The target is a DSBA-like thioredoxin domain-containing protein from Rhodopirellula sp.

Target sequence: MSGSVAILYTDFVCPWCYIIEKELEPFITRDQLSIEYVYYPLHPETPDEGMTLNELFSGRNVDVEKAQQAIRLKAQTMGLKWTTRNHTYNSRNAQLLAKYLEGSEYHDAFRGQVFDAYFGRDKNISDPGLLSDIFLTLNIPGRNVRELLIDPDLNAILDADWNRCRSVGITGVPTLCYEDRYCVGAQNSDILRRLFDSGG

Starting nanobody, numbered sequentially along the chain: EVQLVESGGGLVQPGGSLRLSCTTSTSLYDILKIGWYRQAPGKQRELVASIFNQINPTYADSMKGRFTISRDNARNTVFLEMNNLTTEDTAVYYCNALVPAAEGIYKSYWGQGTQVTVSS

The two are predicted to dock like this:
Amino acid sequence: MSGSVAILYTDFVCPWCYIIEKELEPFITRDQLSIEYVYYPLHPETPDEGMTLNELFSGRNVDVEKAQQAIRLKAQTMGLKWTTRNHTYNSRNAQLLAKYLEGSEYHDAFRGQVFDAYFGRDKNISDPGLLSDIFLTLNIPGRNVRELLIDPDLNAILDADWNRCRSVGITGVPTLCYEDRYCVGAQNSDILRRLFDSGG
Amino acid sequence: EVQLVESGGGLVQPGGSLRLSCTTSTSLYDILKIGWYRQAPGKQRELVASIFNQINPTYADSMKGRFTISRDNARNTVFLEMNNLTTEDTAVYYCNALVPAAEGIYKSYWGQGTQVTVSS
Repeated sequence: MSGSVAILYTDFVCPWCYIIEKELEPFITRDQLSIEYVYYPLHPETPDEGMTLNELFSGRNVDVEKAQQAIRLKAQTMGLKWTTRNHTYNSRNAQLLAKYLEGSEYHDAFRGQVFDAYFGRDKNISDPGLLSDIFLTLNIPGRNVRELLIDPDLNAILDADWNRCRSVGITGVPTLCYEDRYCVGAQNSDILRRLFDSGG
Repeated sequence: EVQLVESGGGLVQPGGSLRLSCTTSTSLYDILKIGWYRQAPGKQRELVASIFNQINPTYADSMKGRFTISRDNARNTVFLEMNNLTTEDTAVYYCNALVPAAEGIYKSYWGQGTQVTVSS
């Protein structure tokens, strides 16, 4: 990689974001690709207690179970944990903590634990208790989760990500941008390789 | 190489209307997303309206209800109808398109822009 930074627009409740994060691992570890994460409000109106997937997709011509089966199969072939889930949850609290941890050694592990909690264990990632347990498991030092979630400076940082998505015109996740070129939606390793190669 | 040519800008009084056009050198059917952005002096470029996958218009919150994006696929042209204009709408308006570059990969193209000035 030429040292340029790829931008990943993402959200923790997006199943294809879960997939693309795994697809990107070899590029990060083997090819030293740098990723800037910009959080996207996929379902910002979701109540703190969550909402059912049938309710979320109500009024759409979507077979929720069939769509979930396709994603489940892909996740399983990649070794990703996947459980049957009937809910989506508000992702803002998890996004806030990921912004707090940017640049630290805990950032990648925290992101992985959040995705695993939701997709692997059907946990409410809006729950400050759950997020505190993740901090404890990872031995993350410093300020406690409940103080961070109400910190006005941290909230402004995340609001800037949400504003950036609107200003750039991002309408769905995952979206990956590298040197003026875009992958929209989940893509396989061959397509990702093609995106990152400067020669083609 | 894809070319985007904007037209229809100009001077208009507050409360007035303008229709911007963006003509592309490629079929609109081949474009994943096409839309309008604007940049006022000293500000960052911002989304005004776009059409994703031929069917899903998206508008910035401040333009909702005043601006309408539409297309004429036969002429490879996308329009922005702007109504109830205010001085806050003064900016250079740019057309942008995401066009296939390879399997699964899109490239962003910009027009040169058209000036809209809202003044008495």

Every structure and binding outcome described here is computed by a predictive model, not measured.

Which direction does the predicted affinity for the target move with T58I+Y106V+K107I?

Result: Sharply downward. The mutant has no reliable placement on the target, so the starting design remains the reference. There, CDR3 residue Y106 forms a backbone hydrogen bond with the target's strand residue Y182. Its neighbour K107 grazes the target's D180, and T58 in CDR2 grazes the target's T171. Removing an aromatic ring, a charge and a hydroxyl together leaves the cause open.

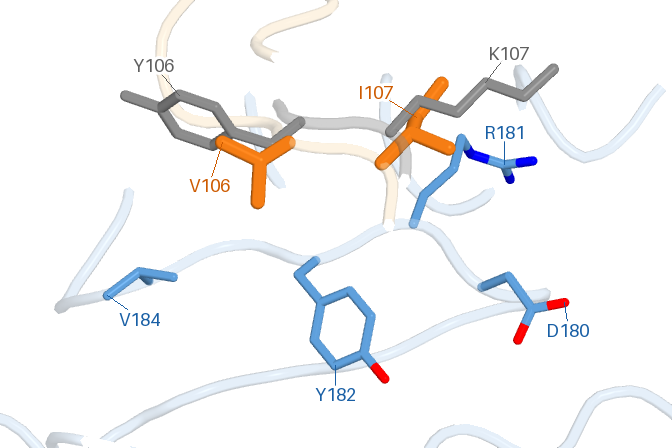
Y106V and K107I beside the target's D180, R181, Y182 and V184, with old side chains gray, new ones orange and target residues blue. Only one of the repeated predictions is pictured each time, with dashes for its possible hydrogen bonds; the description keeps to bonds found in a majority of the models.

Is G104A+I105T predicted to be favourable or unfavourable for binding?

Result: Strongly unfavourable. The model cannot settle on a bound position. In the reference's CDR3, G104 lies lightly against the target's Y182, C183, Q187 and I191, while I105 nestles among the target's R181, I191, R194 and L195. Alanine may crowd a spot that suits glycine, and threonine brings a hydroxyl to a patch of leucine, isoleucine and greasy arginine stems.

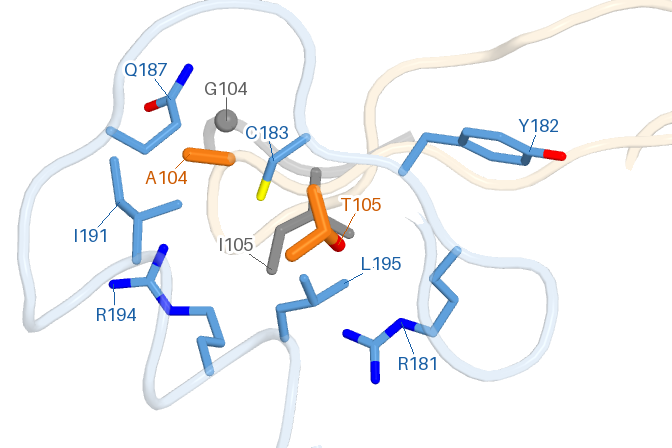
G104A and I105T laid onto the reference pose, near the target's Y182, Q187, I191 and L195.

Is the I105V+S108A mutant predicted to be a stronger or weaker binder than the reference?

Result: Stronger, and it becomes the reference. V105 gives up the target's I191 but still rests against R181, R194 and L195. Further along CDR3, A108 keeps the backbone hydrogen bond to the target's D180 and now leans on Y182. The binder's E103 also gains a salt bridge with the target's R194. Perhaps the smaller valine lets the loop seat better, though either mutation could be responsible.

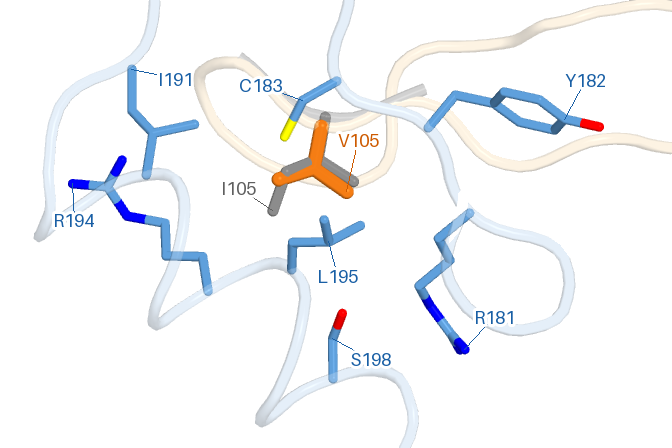
I105V among the target's R181, I191, R194 and L195.

Which way does the modelled affinity move with V105E+A108K?

Result: Steeply downward, with no dependable complex. Glutamate might seem a match for the target's R181 and R194, but V105 makes nonpolar contact with them and with L195, where a charge may be costly to bury. Lysine adds length and charge where the small A108 meets the target's Y182.

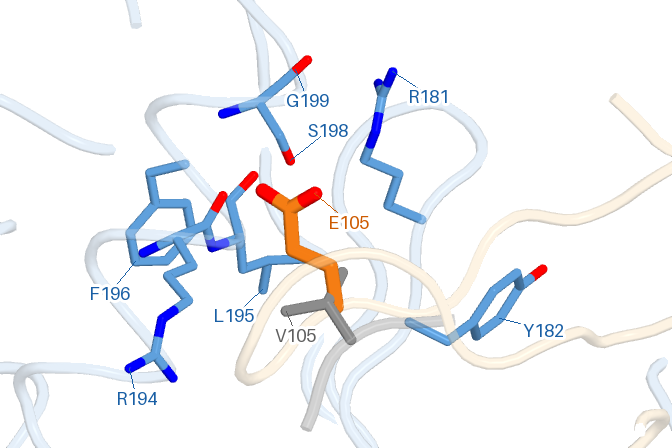
V105E laid onto the reference pose, near the target's R181, R194 and L195.

Is L98I+G104H expected to be favourable or unfavourable for binding?

Result: Highly unfavourable, and the binding position becomes uncertain. L98 in CDR3 sits against the target's Y182, and isoleucine's earlier branch may fit that ring less well. Histidine introduces a whole ring at 104, where glycine already skims the target's Q187 and I191.

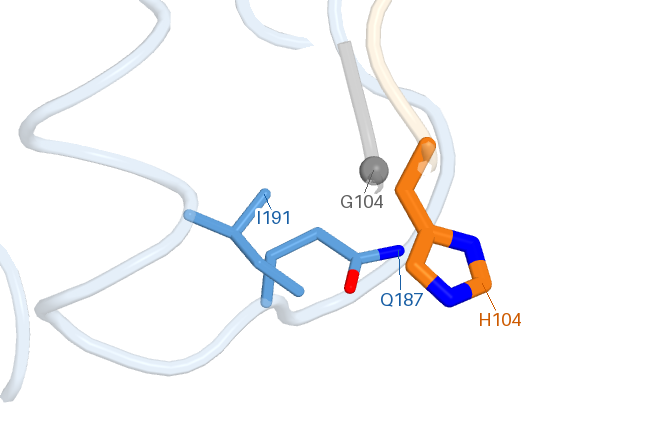
G104H beside the target's Q187 and I191.

Does the model make G104K+V105T a stronger or weaker binder than the reference?

Result: Much weaker, with no trustworthy pose. Threonine has nearly valine's shape but is more polar, which may suit the patch around the target's L195 poorly. However, both threonine mutants also replace the binder's G104, so losing that glycine could explain them equally well.

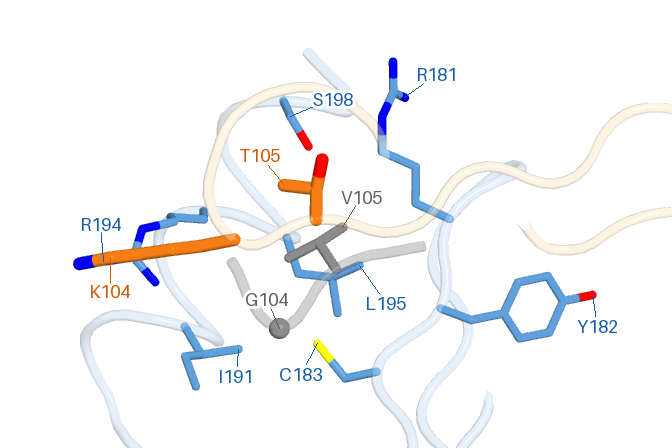
G104K and V105T laid onto the reference pose, near the target's Y182, I191, R194 and L195.

Which direction does the predicted affinity move with N56D+A101L+A108S?

Result: Upward, and all three mutations pass into the new reference. In CDR3, A101 had no lasting contact, whereas L101 reaches the target's R181, plausibly covering its hydrocarbon stem. The restored S108 keeps alanine's contacts with the target's D180 and Y182. Position 56 in CDR2 stays clear of the target as either residue. Leucine offers the most visible explanation, but it is not tested alone.

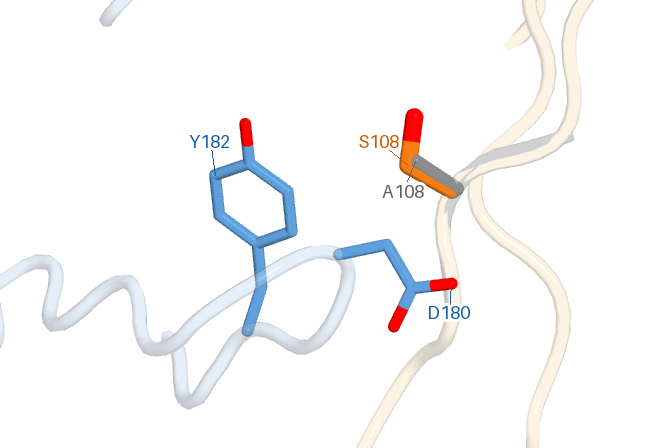
A108S beside the target's D180 and Y182.

Is L32N+L101F+S108I predicted to be favourable or unfavourable for binding?

Result: Very unfavourable, and no convincing complex forms. Asparagine makes CDR1 position 32 polar where leucine brushes the target's V184. Phenylalanine puts a rigid ring where L101 meets the target's R181. Isoleucine adds branched bulk at 108, which may disturb the backbone pairing with the target's D180.

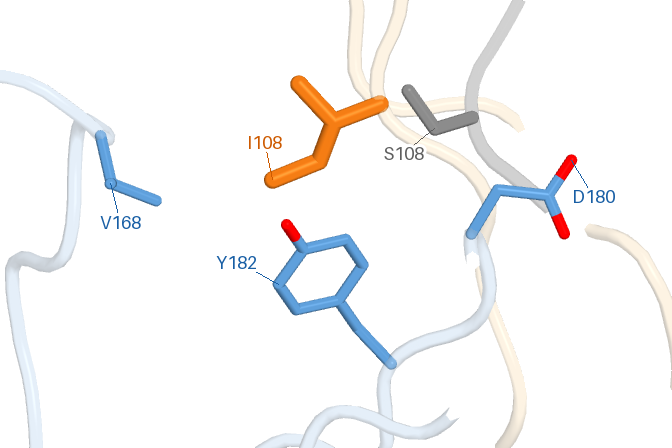
S108I near the target's V168, D180 and Y182.

Is L98V+E103Y expected to be a stronger or weaker binder than the reference?

Result: Far weaker, and the model cannot place it securely. Valine shortens the side chain that reaches the target's Y182 from position 98. E103 holds the target's helix residue R194 through both a backbone hydrogen bond and a salt bridge, and uncharged tyrosine cannot supply the latter. Both losses may contribute.

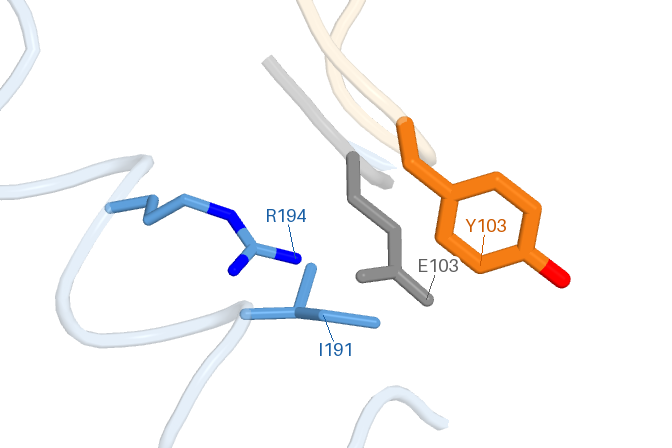
E103Y beside the target's I191 and R194.

Where does the computed affinity go with Y29F+L101A+V105I?

Result: A long way down, with the bound arrangement unresolved. Alanine removes the side chain that covers the target's R181, and isoleucine enlarges the residue next to the target's R194 and L195. Y29 in CDR1 has no persistent target contact, so any effect of losing its hydroxyl is probably indirect.

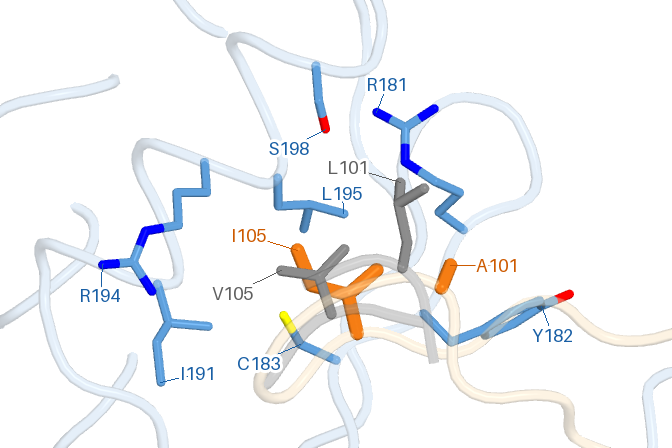
V105I and L101A, with the target's R181, I191, R194 and L195.

Is K33S+Y106D predicted to be favourable or unfavourable for binding?

Result: Strongly unfavourable. K33 in CDR1 hydrogen-bonds to the backbone of the target's loop residue G169, and the shorter serine loses that link. D106 preserves the backbone bond to the target's Y182, so that bond alone is not enough. Lysine's reach, tyrosine's ring or both may matter.

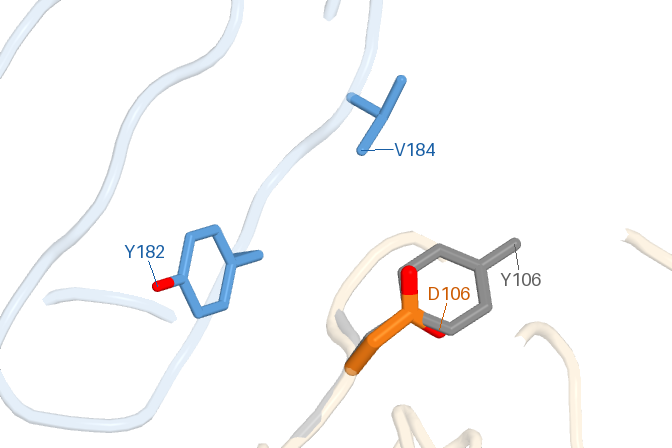
Y106D beside the target's Y182 and V184.

Is E103P+V105I modelled as a stronger or weaker binder than the reference?

Result: Much weaker. P103 retains the backbone hydrogen bond to the target's R194 but loses the salt bridge, while I105 touches the same residues as valine. The binder's framework also shifts. Y37 loses its contact and hydrogen bond with the target's V168 and moves against G169. L47 loses its backbone bond to the target's S167, whose backbone now bonds with the binder's R45. Changes in CDR3 thus seem able to unsettle the framework's grip.

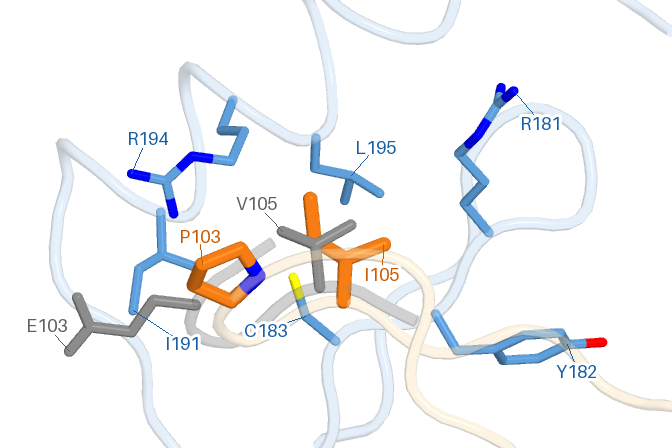
E103P and V105I near the target's R181, I191, R194 and L195.

Which direction does the predicted affinity move with D56N+V105I?

Result: Sharply downward. Both mutations restore starting residues. I105 regains the target's I191 while keeping R181, R194 and L195, and position 56 still makes no steady contact. The contacts do not explain the drop, but they show that touching more of the target need not improve a prediction.

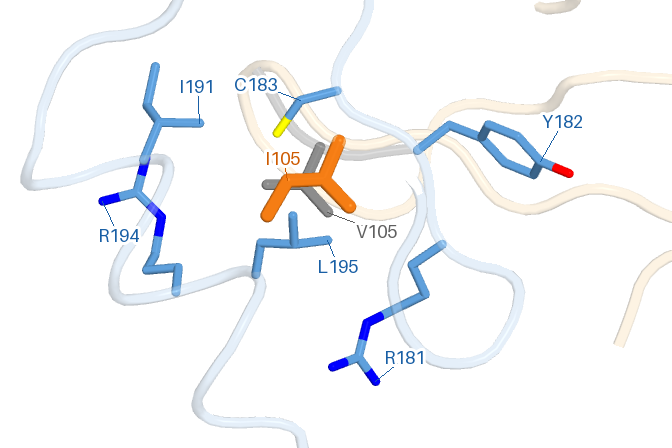
V105I among the target's R181, I191, R194 and L195.

Is L98Y+G104I+Y106T expected to be favourable or unfavourable for binding?

Result: Heavily unfavourable, with no credible docking. All three binder positions meet the target's Y182. Tyrosine enlarges 98, threonine removes the ring at 106, and isoleucine fills the space beside 104. Small, aromatic, charged and branched replacements for G104 have all accompanied large predicted losses, suggesting a need for glycine's size or flexibility, although none comes alone.

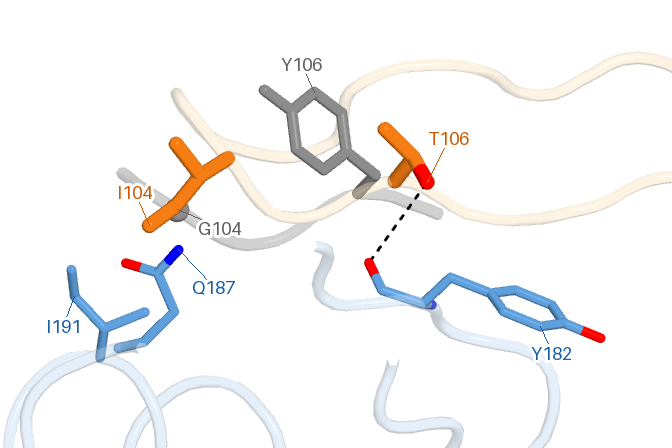
G104I and Y106T near the target's Y182, Q187 and I191.

Is L101A+V105I predicted to be a stronger or weaker binder than the reference?

Result: Weaker. A101 no longer reaches the target's R181, and I105's renewed contact with the target's I191 does not compensate. This supports leucine and valine as a pair. The earlier Y29F+L101A+V105I mutant differs only by Y29F and fares considerably worse, so the binder's Y29 appears to matter, perhaps by supporting loop shape.

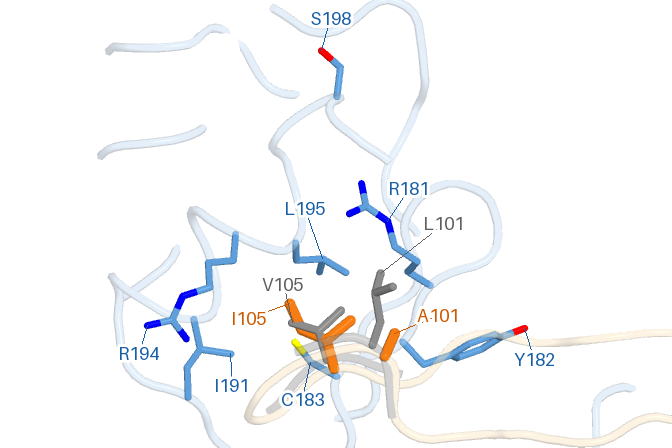
L101A and V105I, with the target's R181, I191, R194 and L195.

Which way does the modelled affinity move with T58E+S108R?

Result: Far downward, with no well-defined pose. Glutamate brings a charge to where the binder's T58 skims the target's T171. Arginine could in principle pair with the target's D180, but position 108 bonds to that residue through the backbone. As with lysine and isoleucine, a larger side chain may simply not fit beside the target's Y182.

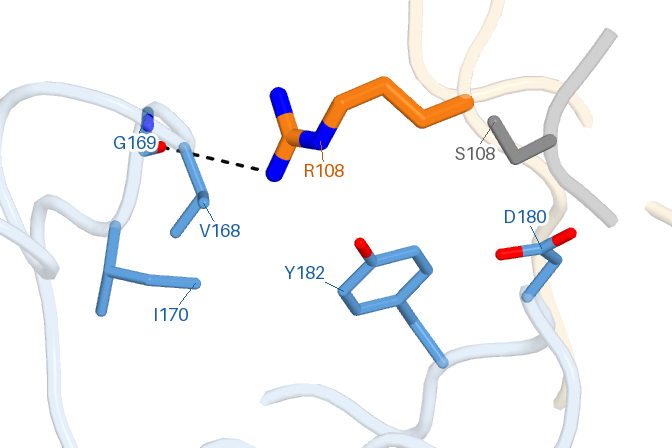
S108R near the target's V168, D180 and Y182.

Is P57L+V99A predicted to be favourable or unfavourable for binding?

Result: Favourable, and the mutant becomes the reference. Neither position 57 in CDR2 nor 99 in CDR3 steadily touches the target, before or after. However, the binder's F52 recovers a contact with the target's V184 that the starting design had. Removing proline's constraint or valine's bulk may let the loops settle differently.

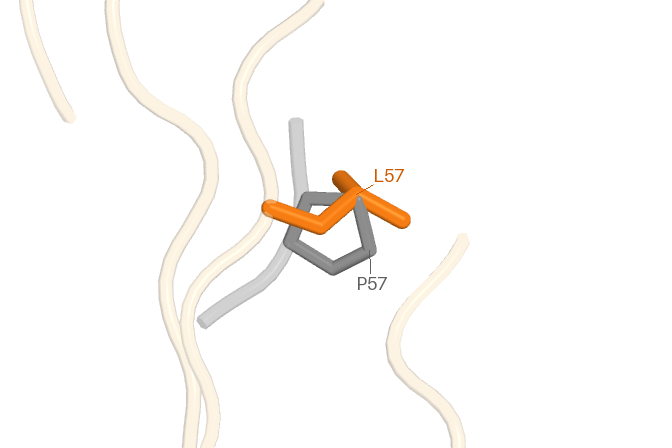
P57L, with no target residue close enough to be drawn.

This mutant is the best design overall, carrying N56D+P57L+V99A+A101L+I105V. It is predicted to bind far better than the starting nanobody, and its interface is modelled with confidence.

Final sequence: EVQLVESGGGLVQPGGSLRLSCTTSTSLYDILKIGWYRQAPGKQRELVASIFNQIDLTYADSMKGRFTISRDNARNTVFLEMNNLTTEDTAVYYCNALAPLAEGVYKSYWGQGTQVTVSS

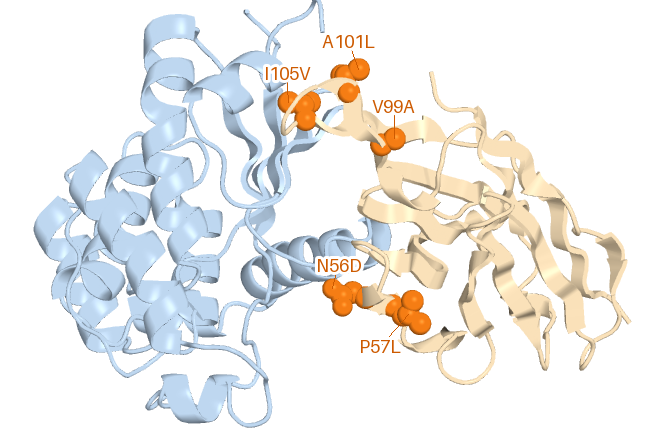
The whole final complex, with the target pale blue, the binder pale orange and side chains that differ from the start shown as orange spheres.

The predictions favor a binder whose CDR3 runs along the target's D180 to V184 segment, with Y106 and S108 pairing backbone to backbone with the target's Y182 and D180. They favor tyrosine at binder position 106, a small serine or alanine at 108, and glycine at 104. Moderate nonpolar side chains do the packing: L98 on the target's Y182, L101 on its R181, and V105 among its R181, R194 and L195. Complementary charges complete the loop, with E103 meeting the target's R194 and K107 its D180.

Beyond CDR3, the favored design sets L32 and F52 against the target's V184 and T58 against its T171. The binder's K33, Y37 and L47 hydrogen-bond to the target's backbone at G169, V168 and S167, respectively. Y29, D56, L57 and A99 are worth keeping despite making no steady contact.

The predictions argue against any side chain at 104, a polar residue or a return to isoleucine at 105, bulk at 108, replacing L98 or Y106, and giving up E103's charge or K33's reach. Because the mutations come in groups, these preferences are inferences from recurring patterns.